Designing an antibody against a mercuric transport protein

The target is the mercuric transport protein periplasmic component from Candidatus Heimdallarchaeota archaeon LC_3.

The target sequence, possibly one domain of it, is: MLNKKISKFSIFGMNCGNCVRNIRNSLTKIKGIDRVSINFFKKEAEIIFDPKFIQISTITEVINSLGYKGQEIATFELNQ

The starting antibody Fv, numbered sequentially along each chain, is: VH: QVQLVQSGPEVKKPGTSMKISCKASGFTITNRVIQWVRQARGQRLEWIGWIFVDNGETNYAQKFQERVTITRDMSTSTAYMELSSLRSEDTAVYYCAASSGLNWGMQYWGQGTLVTVSS VL: DIQMTQSPSSLSASVGDRVTITCRASQSVQLQLNWYQQKPGRAPKLLIYAADDLQSGVPSRFSGSGSGTDFTLTISSLQPEDFATYYCQQTRSEPYTFGQGTKLEIK

Predicted starting complex, target first:
Amino acid sequence: MLNKKISKFSIFGMNCGNCVRNIRNSLTKIKGIDRVSINFFKKEAEIIFDPKFIQISTITEVINSLGYKGQEIATFELNQ
Amino acid sequence: QVQLVQSGPEVKKPGTSMKISCKASGFTITNRVIQWVRQARGQRLEWIGWIFVDNGETNYAQKFQERVTITRDMSTSTAYMELSSLRSEDTAVYYCAASSGLNWGMQYWGQGTLVTVSS
Amino acid sequence: DIQMTQSPSSLSASVGDRVTITCRASQSVQLQLNWYQQKPGRAPKLLIYAADDLQSGVPSRFSGSGSGTDFTLTISSLQPEDFATYYCQQTRSEPYTFGQGTKLEIK
């Protein structure tokens, strides 16, 4: 997990169980995304990623391209 | 119309170096990853390394780390791979390929460059 | 290194047959799995990326499925031009390894 970050996103428009699967699968297909955990009731996602391959702005663009509104809440360095 | 054009075949002696060019035709390589693979006769494809074209950052398979250098020239839309200290087991067809920054499937491939290493 | 094992190593089939090729990873690659077709003397051609996304210009008779460690390439109705060797590749963890290939021959 060296050089990884963890970001929390709020996701507006996530209204069904299929939304969770669609968002998780689409993000997991992207190079540099290590893990996607979605809390449907909070409308939040936790994303572990490698900043060498992908940036927060790109993650946001992907969420938005799926028809949702993603907003980064917080980002931290992932402890070793 | 979109293609990657590689330099021609080479015959090399052991202990020397080779350098292959990979030029984009019909597009530019900006916003792309260029990856290099090789294939010895009758064998599976073997991944060598990649370069992020926009910033020049590279990474190599550990097997090649001490002998390979991947570079690019953005003004000519050309990537290069150099392999030093050649040995007979480096005889293979070498390919360059372009991927997007988001998915790393190799969408566009060069025609391949045969490098023969013989004493 | 993540080892990629394809099954079968070769097969023969007739035009019109449904063909299934499998690929198994030694550890999870999630959805970071690609399929390529290679004809003799030619560069590989991308068919499927991200496990199940069809590359532009590839006929719809090709499809991919699976996640984690087990993946499948399917040709729904084999055509004469589908003679080739097929490779899977993972791009989850370096080195980005390929399967040993599956040679498809037409009866």
């Amino acid at each position: 997990m060296l050089n990884k970050k963890i970001s929390k996103f709020s996701i507006f428009g996530m209204n069904c169980g299929n939304c969770v699967r669609n968002i998780r699968n689409s993000l997991t297909k992207i190079k540099g995304i290590d893990r996607v955990s979605i809390n449907f009731f909070k409308k939040e996602a936790e994303i572990i990623f490698d900043p060498k391959f992908i940036q927060i702005s790109t993650i946001t663009e992907v969420i938005n391209s799926l028809g949702y509104k993603g907003q980064e809440i917080a980002t931290f360095e992932l402890n070793q | 119309q979109v293609q990657l054009v590689q330099s021609g075949p080479e015959v090399k002696k052991p202990g020397t170096s080779m350098k292959i060019s990979c030029k984009a035709s019909g597009f530019t390589i900006t916003n792309r990853v260029i990856q290099w693979v090789r294939q010895a006769r009758g064998q599976r494809l073997e991944w060598i390394g990649w370069i992020f074209v926009d910033n020049g950052e590279t990474n190599y398979a550990q097997k090649f780390q001490e002998r390979v250098t991947i570079t690019r020239d953005m003004s000519t839309s050309t990537a290069y791979m150099e392999l030093s200290s050649l040995r007979s087991e480096d005889t293979a067809v070498y390919y360059c390929a372009a991927s997007s920054g988001l998915n790393w499937g190799m969408q566009y491939w060069g025609q391949g460059t045969l490098v023969t290493v013989s004493s | 290194d993540i080892q990629m094992t394809q099954s079968p190593s070769s097969l023969s089939a007739s035009v019109g047959d449904r063909v299934t090729i499998t690929c198994r990873a030694s550890q999870s690659v999630q959805l970071q799995l690609n399929w390529y077709q290679q004809k003799p003397g030619r560069a590989p051609k991308l068919l499927i990326y991200a496990a199940d996304d069809l590359q532009s210009g590839v006929p719809s008779r090709f499809s991919g499925s699976g996640s984690g460690t087990d993946f499948t390439l399917t040709i729904s109705s084999l055509q004469p031009e589908d003679f080739a060797t097929y490779y899977c590749q993972q791009t989850r963890s370096e080195p980005y390894t390929f399967g040993q290939g599956t040679k498809l021959e037409i009866k």

The structures and binding effects described here may be plausible, but all are computed, not measured.

The first trial changes light Y to F at position 96, and predicted binding is sharply reduced. The tyrosine both lies against target K31 and hydrogen bonds to it, while the variant has no reliable docking position. Phenylalanine lacks only the hydroxyl, so that hydrogen bond is probably important.

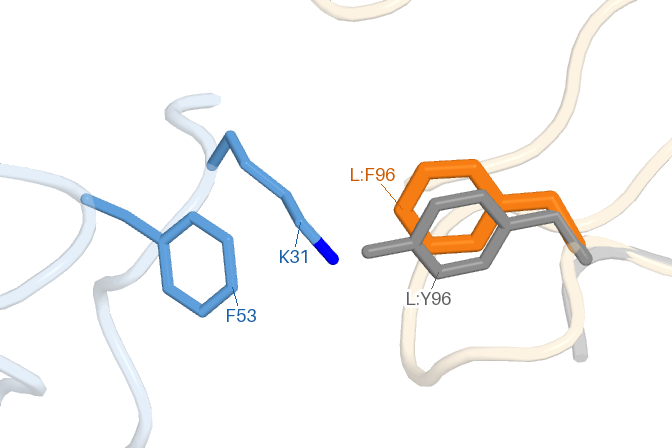
Light Y to F at position 96, overlaid on the earlier pose beside target K31 and F53, with the old side chain gray, the new one orange and target residues blue. Only one of the repeated predictions is pictured each time, with dashes for its possible hydrogen bonds; the description keeps to bonds found in a majority of the models.

Trial two pairs heavy N to I at position 59 with light D to Y at position 53. It scores far below the working design. Heavy N59 only grazes target K52, whereas light D53 forms a salt bridge with target K29. The variant's placement is uncertain. Losing that charge pair is a plausible cause, but the edits are not tested separately.

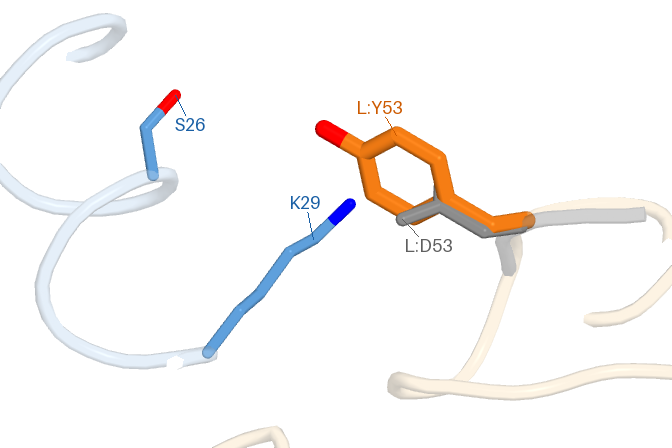
Light D to Y at position 53, overlaid on the earlier pose near target S26 and K29.

With heavy E to L at position 57, predicted binding is improved. In the second heavy binding loop, the glutamate hardly reaches target K52, but leucine rests against it. Lysine has a long hydrocarbon stem beneath its charge, and nonpolar contact there seems more useful than a loosely placed acid. This edit enters the working design.

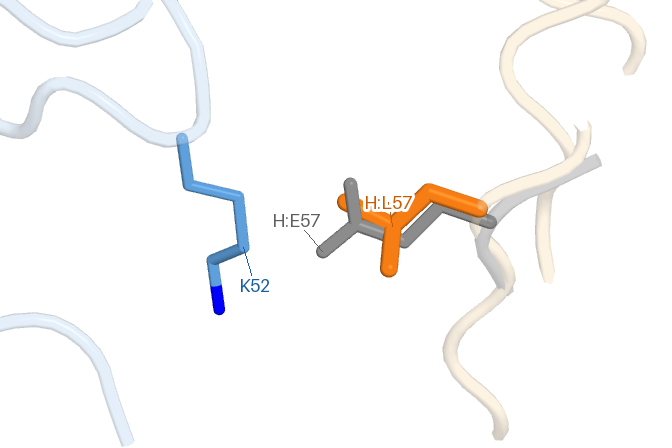
Heavy E to L at position 57, beside target K52.

Next come heavy W to Y at position 104 and light Q to L at position 30, which together score far below the working design. The tryptophan lies against target K31 and F53. The glutamine touches target T28 and hydrogen bonds to the backbone of D34. The variant yields no dependable complex. Tyrosine offers a smaller ring and leucine cannot make that bond, so either could be responsible.

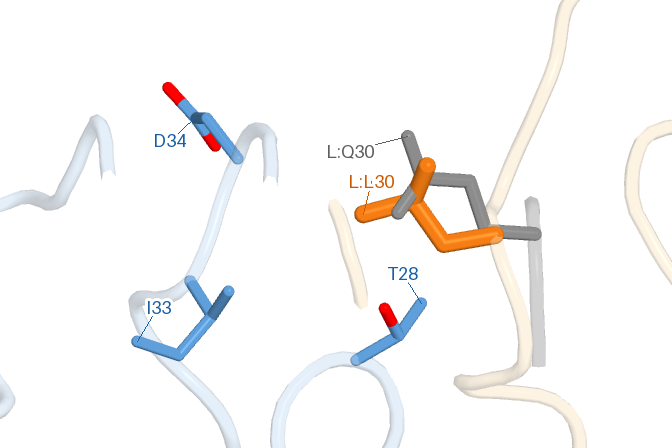
Light Q to L at position 30, near target T28, I33 and D34.

Trial five combines heavy F to I at position 52 with heavy D to A at position 54, and predicted binding is greatly reduced. The phenylalanine sits against target F53, while isoleucine merely brushes target K52. Neither residue at heavy 54 makes a lasting contact. The antibody shifts, and light L31 leaves target T28. Losing the contact between aromatic rings is the likelier cause, though the pair leaves this open.

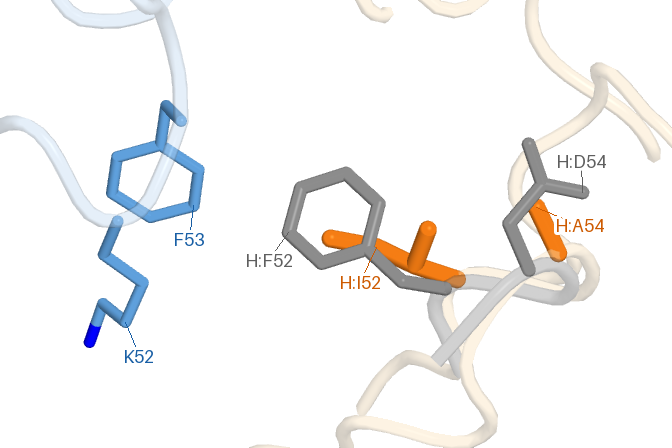
Heavy F to I at position 52 and D to A at position 54, with target K52 and F53.

Trial six makes two light edits, Q to K at position 32 and T to I at position 91, and scores above the working design. The glutamine hydrogen bonds to the target backbone at T28 and K29; lysine bonds at T28 and I33. Position 91 keeps its backbone hydrogen bond to target K31, and light L31 trades contact with target T28 for N25. Lysine's amino group may suit the backbone oxygens where this target helix ends, but neither edit can take sole credit. Both are carried forward.

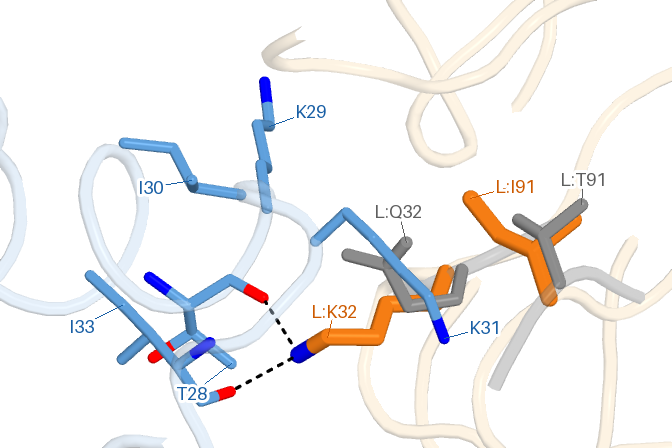
Light Q to K at position 32 and T to I at position 91, alongside target T28 through K31 and I33.

Changing heavy L to N at position 102 leaves predicted binding greatly reduced. Both residues make the same backbone-to-backbone hydrogen bond with target K31, so the contacts do not explain the drop. Target I30 and I54 are nearby, and perhaps a polar amide suits those surroundings poorly.

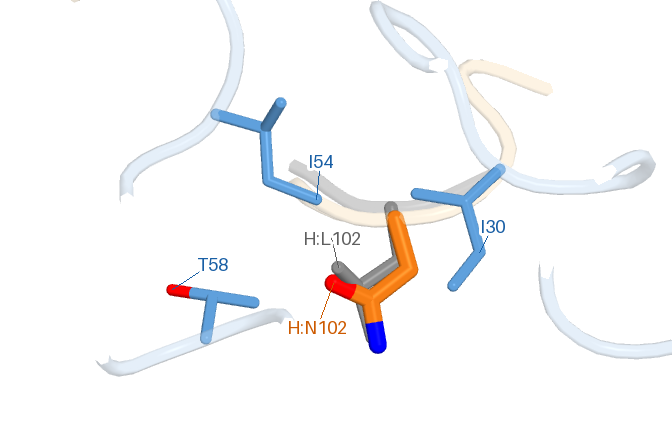
Heavy L to N at position 102, near target I30, I54 and T58.

For light Q to N at position 30, predicted binding is essentially unchanged. The shorter amide still touches target T28 and bonds to the backbone of D34, and light L31 regains contact with T28. Either amide apparently serves. The working design keeps glutamine.

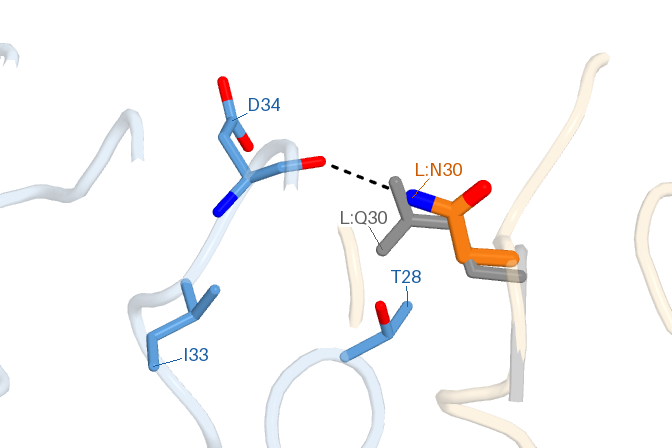
Light Q to N at position 30, with target T28, I33 and D34.

Heavy G to K at position 101 scores above the working design. In the third heavy binding loop, glycine only skims target F53, and lysine skims both K31 and F53. Such faint contacts do not account for the gain, although replacing a flexible glycine might steady the loop. The lysine is retained.

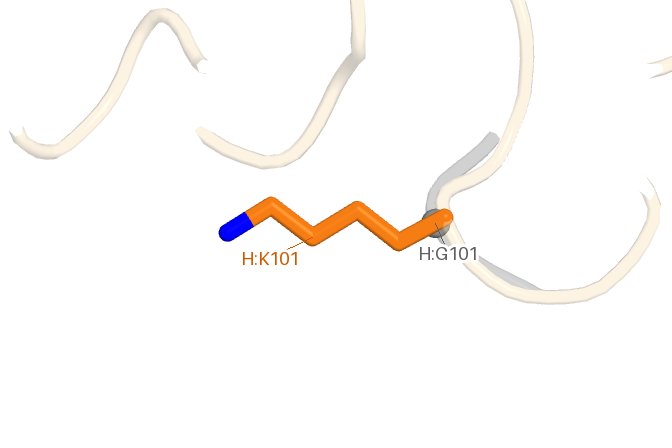
Heavy G to K at position 101, with no target residue close enough to draw.

Trial ten changes light Q to E at position 30 and light R to I at position 92. Predicted binding is reduced. Glutamate still touches target T28 but loses the bond to the D34 backbone, plausibly because it lacks the amide's hydrogen donor. The arginine, which starts out salt-bridged to target D34, by now only grazes it and K31; isoleucine grazes K31 alone. Either edit may contribute.

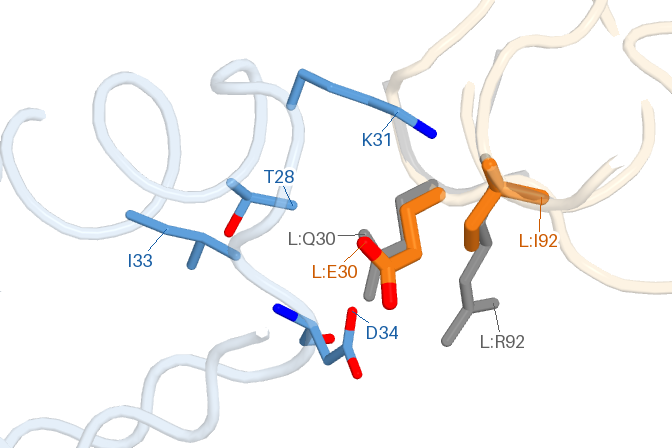
Light Q to E at position 30 and R to I at position 92, near target T28, K31, I33 and D34.

Heavy M to L at position 106 scores about level with the working design. Neither hydrophobic side chain holds a contact with the target. Heavy W50 loses its contact with target K52 at no evident cost, and the methionine stays.

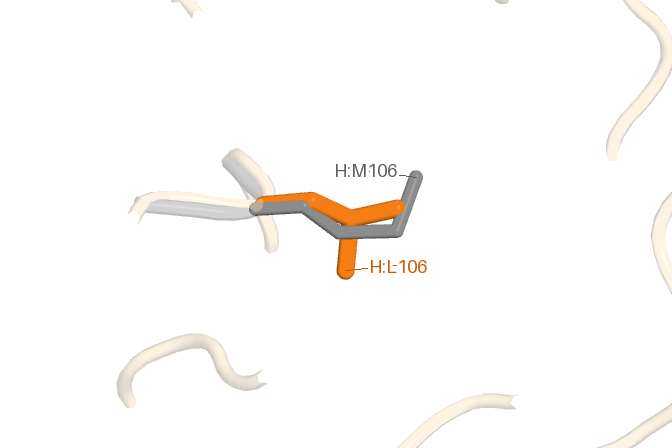
Heavy M to L at position 106, with no target residue within drawing range.

The edit of light L to N at position 31 scores below the working design. Leucine lies against N25 and K29 on the target helix, and asparagine exchanges that for a hydrogen bond to the T28 backbone. Light D53 gains packing against target K29, but heavy F52 and L57 leave target K52, light Q30 leaves T28, and light R92 approaches the like-charged target K4. The new bond seems a poor substitute for nonpolar contact.

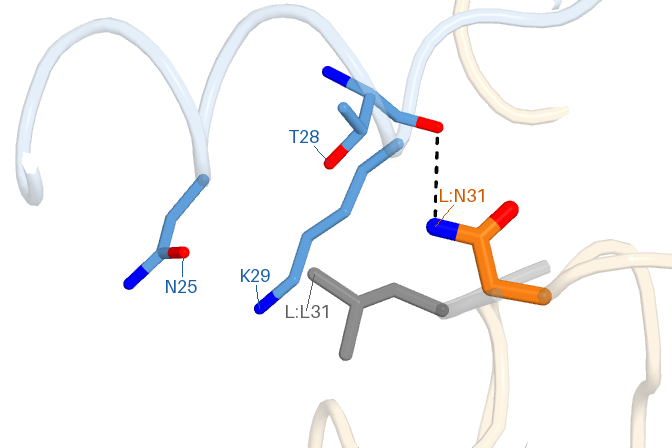
Light L to N at position 31, beside target N25, T28 and K29.

Predicted binding is about unchanged by heavy G to A at position 105. Neither residue engages the target consistently, and the loop appears to tolerate the added methyl. The edit is not kept.

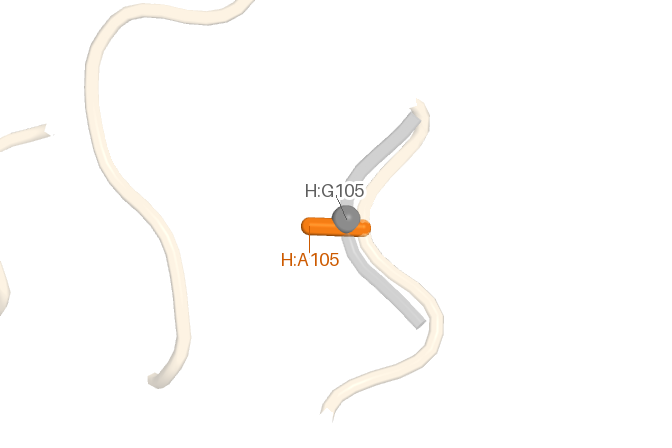
Heavy G to A at position 105, with no target residue near enough to show.

Heavy T to S at position 28 also scores on a par with the working design. This position in the first heavy binding loop has no stable target contact with either side chain, which probably explains the indifference. Threonine remains.

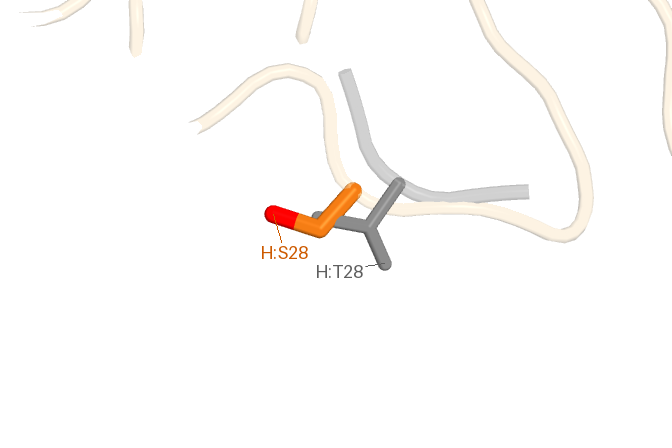
Heavy T to S at position 28, with no target residue close enough to appear.

With light L to D at position 31, predicted binding is sharply reduced. Aspartate keeps touching target K29 but forms no salt bridge, and the N25 contact disappears. Heavy F52 leaves target K52, light Q30 leaves T28, and light Y96 no longer packs against K31. Light R92 again nears target K4. Taken with asparagine, this suggests the site prefers a nonpolar group, and that partly burying a charge costs even more.

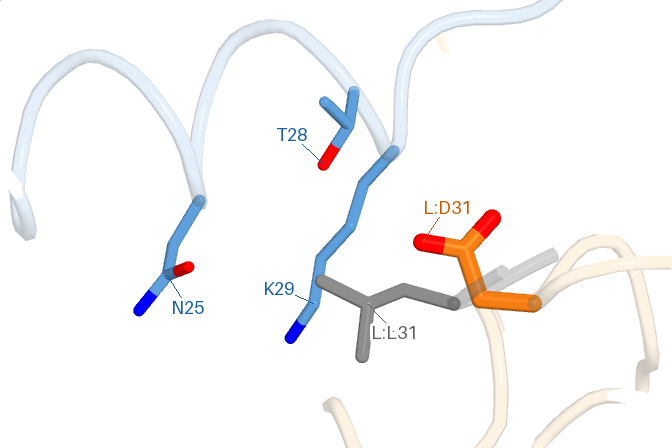
Light L to D at position 31, next to target N25, T28 and K29.

Heavy S to N at position 100 leaves predicted binding much the same. Neither small polar residue makes a persistent contact with the target, so there is apparently little to gain or lose. Serine stays.

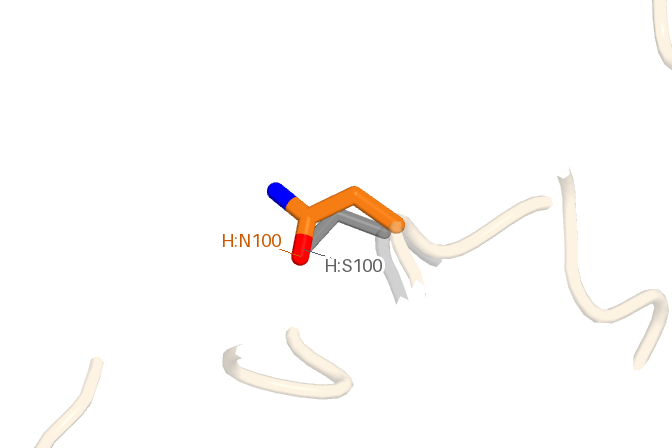
Heavy S to N at position 100, with no target residue in drawing range.

The best design overall carries heavy L57 and K101 with light K32 and I91. It scores far above the start, and its interface is predicted with confidence.

Its sequence is: VH: QVQLVQSGPEVKKPGTSMKISCKASGFTITNRVIQWVRQARGQRLEWIGWIFVDNGLTNYAQKFQERVTITRDMSTSTAYMELSSLRSEDTAVYYCAASSKLNWGMQYWGQGTLVTVSS VL: DIQMTQSPSSLSASVGDRVTITCRASQSVQLKLNWYQQKPGRAPKLLIYAADDLQSGVPSRFSGSGSGTDFTLTISSLQPEDFATYYCQQIRSEPYTFGQGTKLEIK

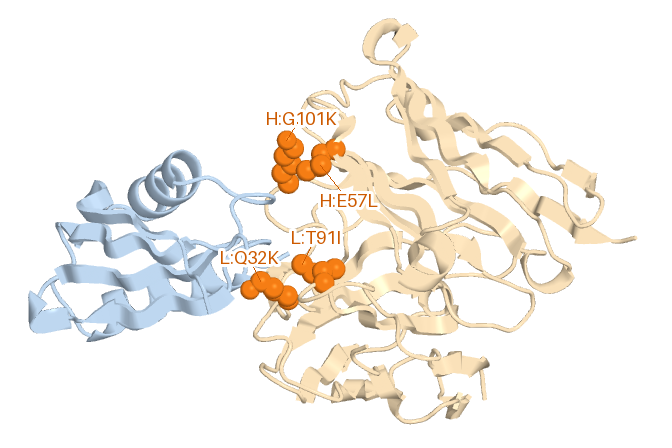
The whole final complex, with the target pale blue, the binder pale orange and the side chains that differ from the start as orange spheres.

So what does this target want? Around target K52 and F53, the predictions favor aromatic and nonpolar surfaces, supplied by heavy W50, F52 and L57. Target K31 is a hub, with heavy W104 against it, light Y96 offering a ring and a hydroxyl, and the backbones of heavy L102 and light I91 supplying hydrogen bonds. Leucine is preferred to asparagine at heavy 102, and lysine to glycine at heavy 101, for reasons the contacts leave unclear.

Along the target helix, the favored arrangement has nonpolar light L31 against N25 and K29, with acidic light D52 and D53 pairing with K29. An amide at light 30 bonds to the target backbone at D34, and light K32, favored together with I91, bonds at T28 and I33.

The predictions argue against removing the light Y96 hydroxyl or putting small polar residues at light 31 or heavy 102. Less certainly, since those edits come in pairs, they discourage shrinking heavy F52 or W104, or giving up light D53 or the light 30 amide. Conservative swaps at positions that do not touch the target offer no predicted gain.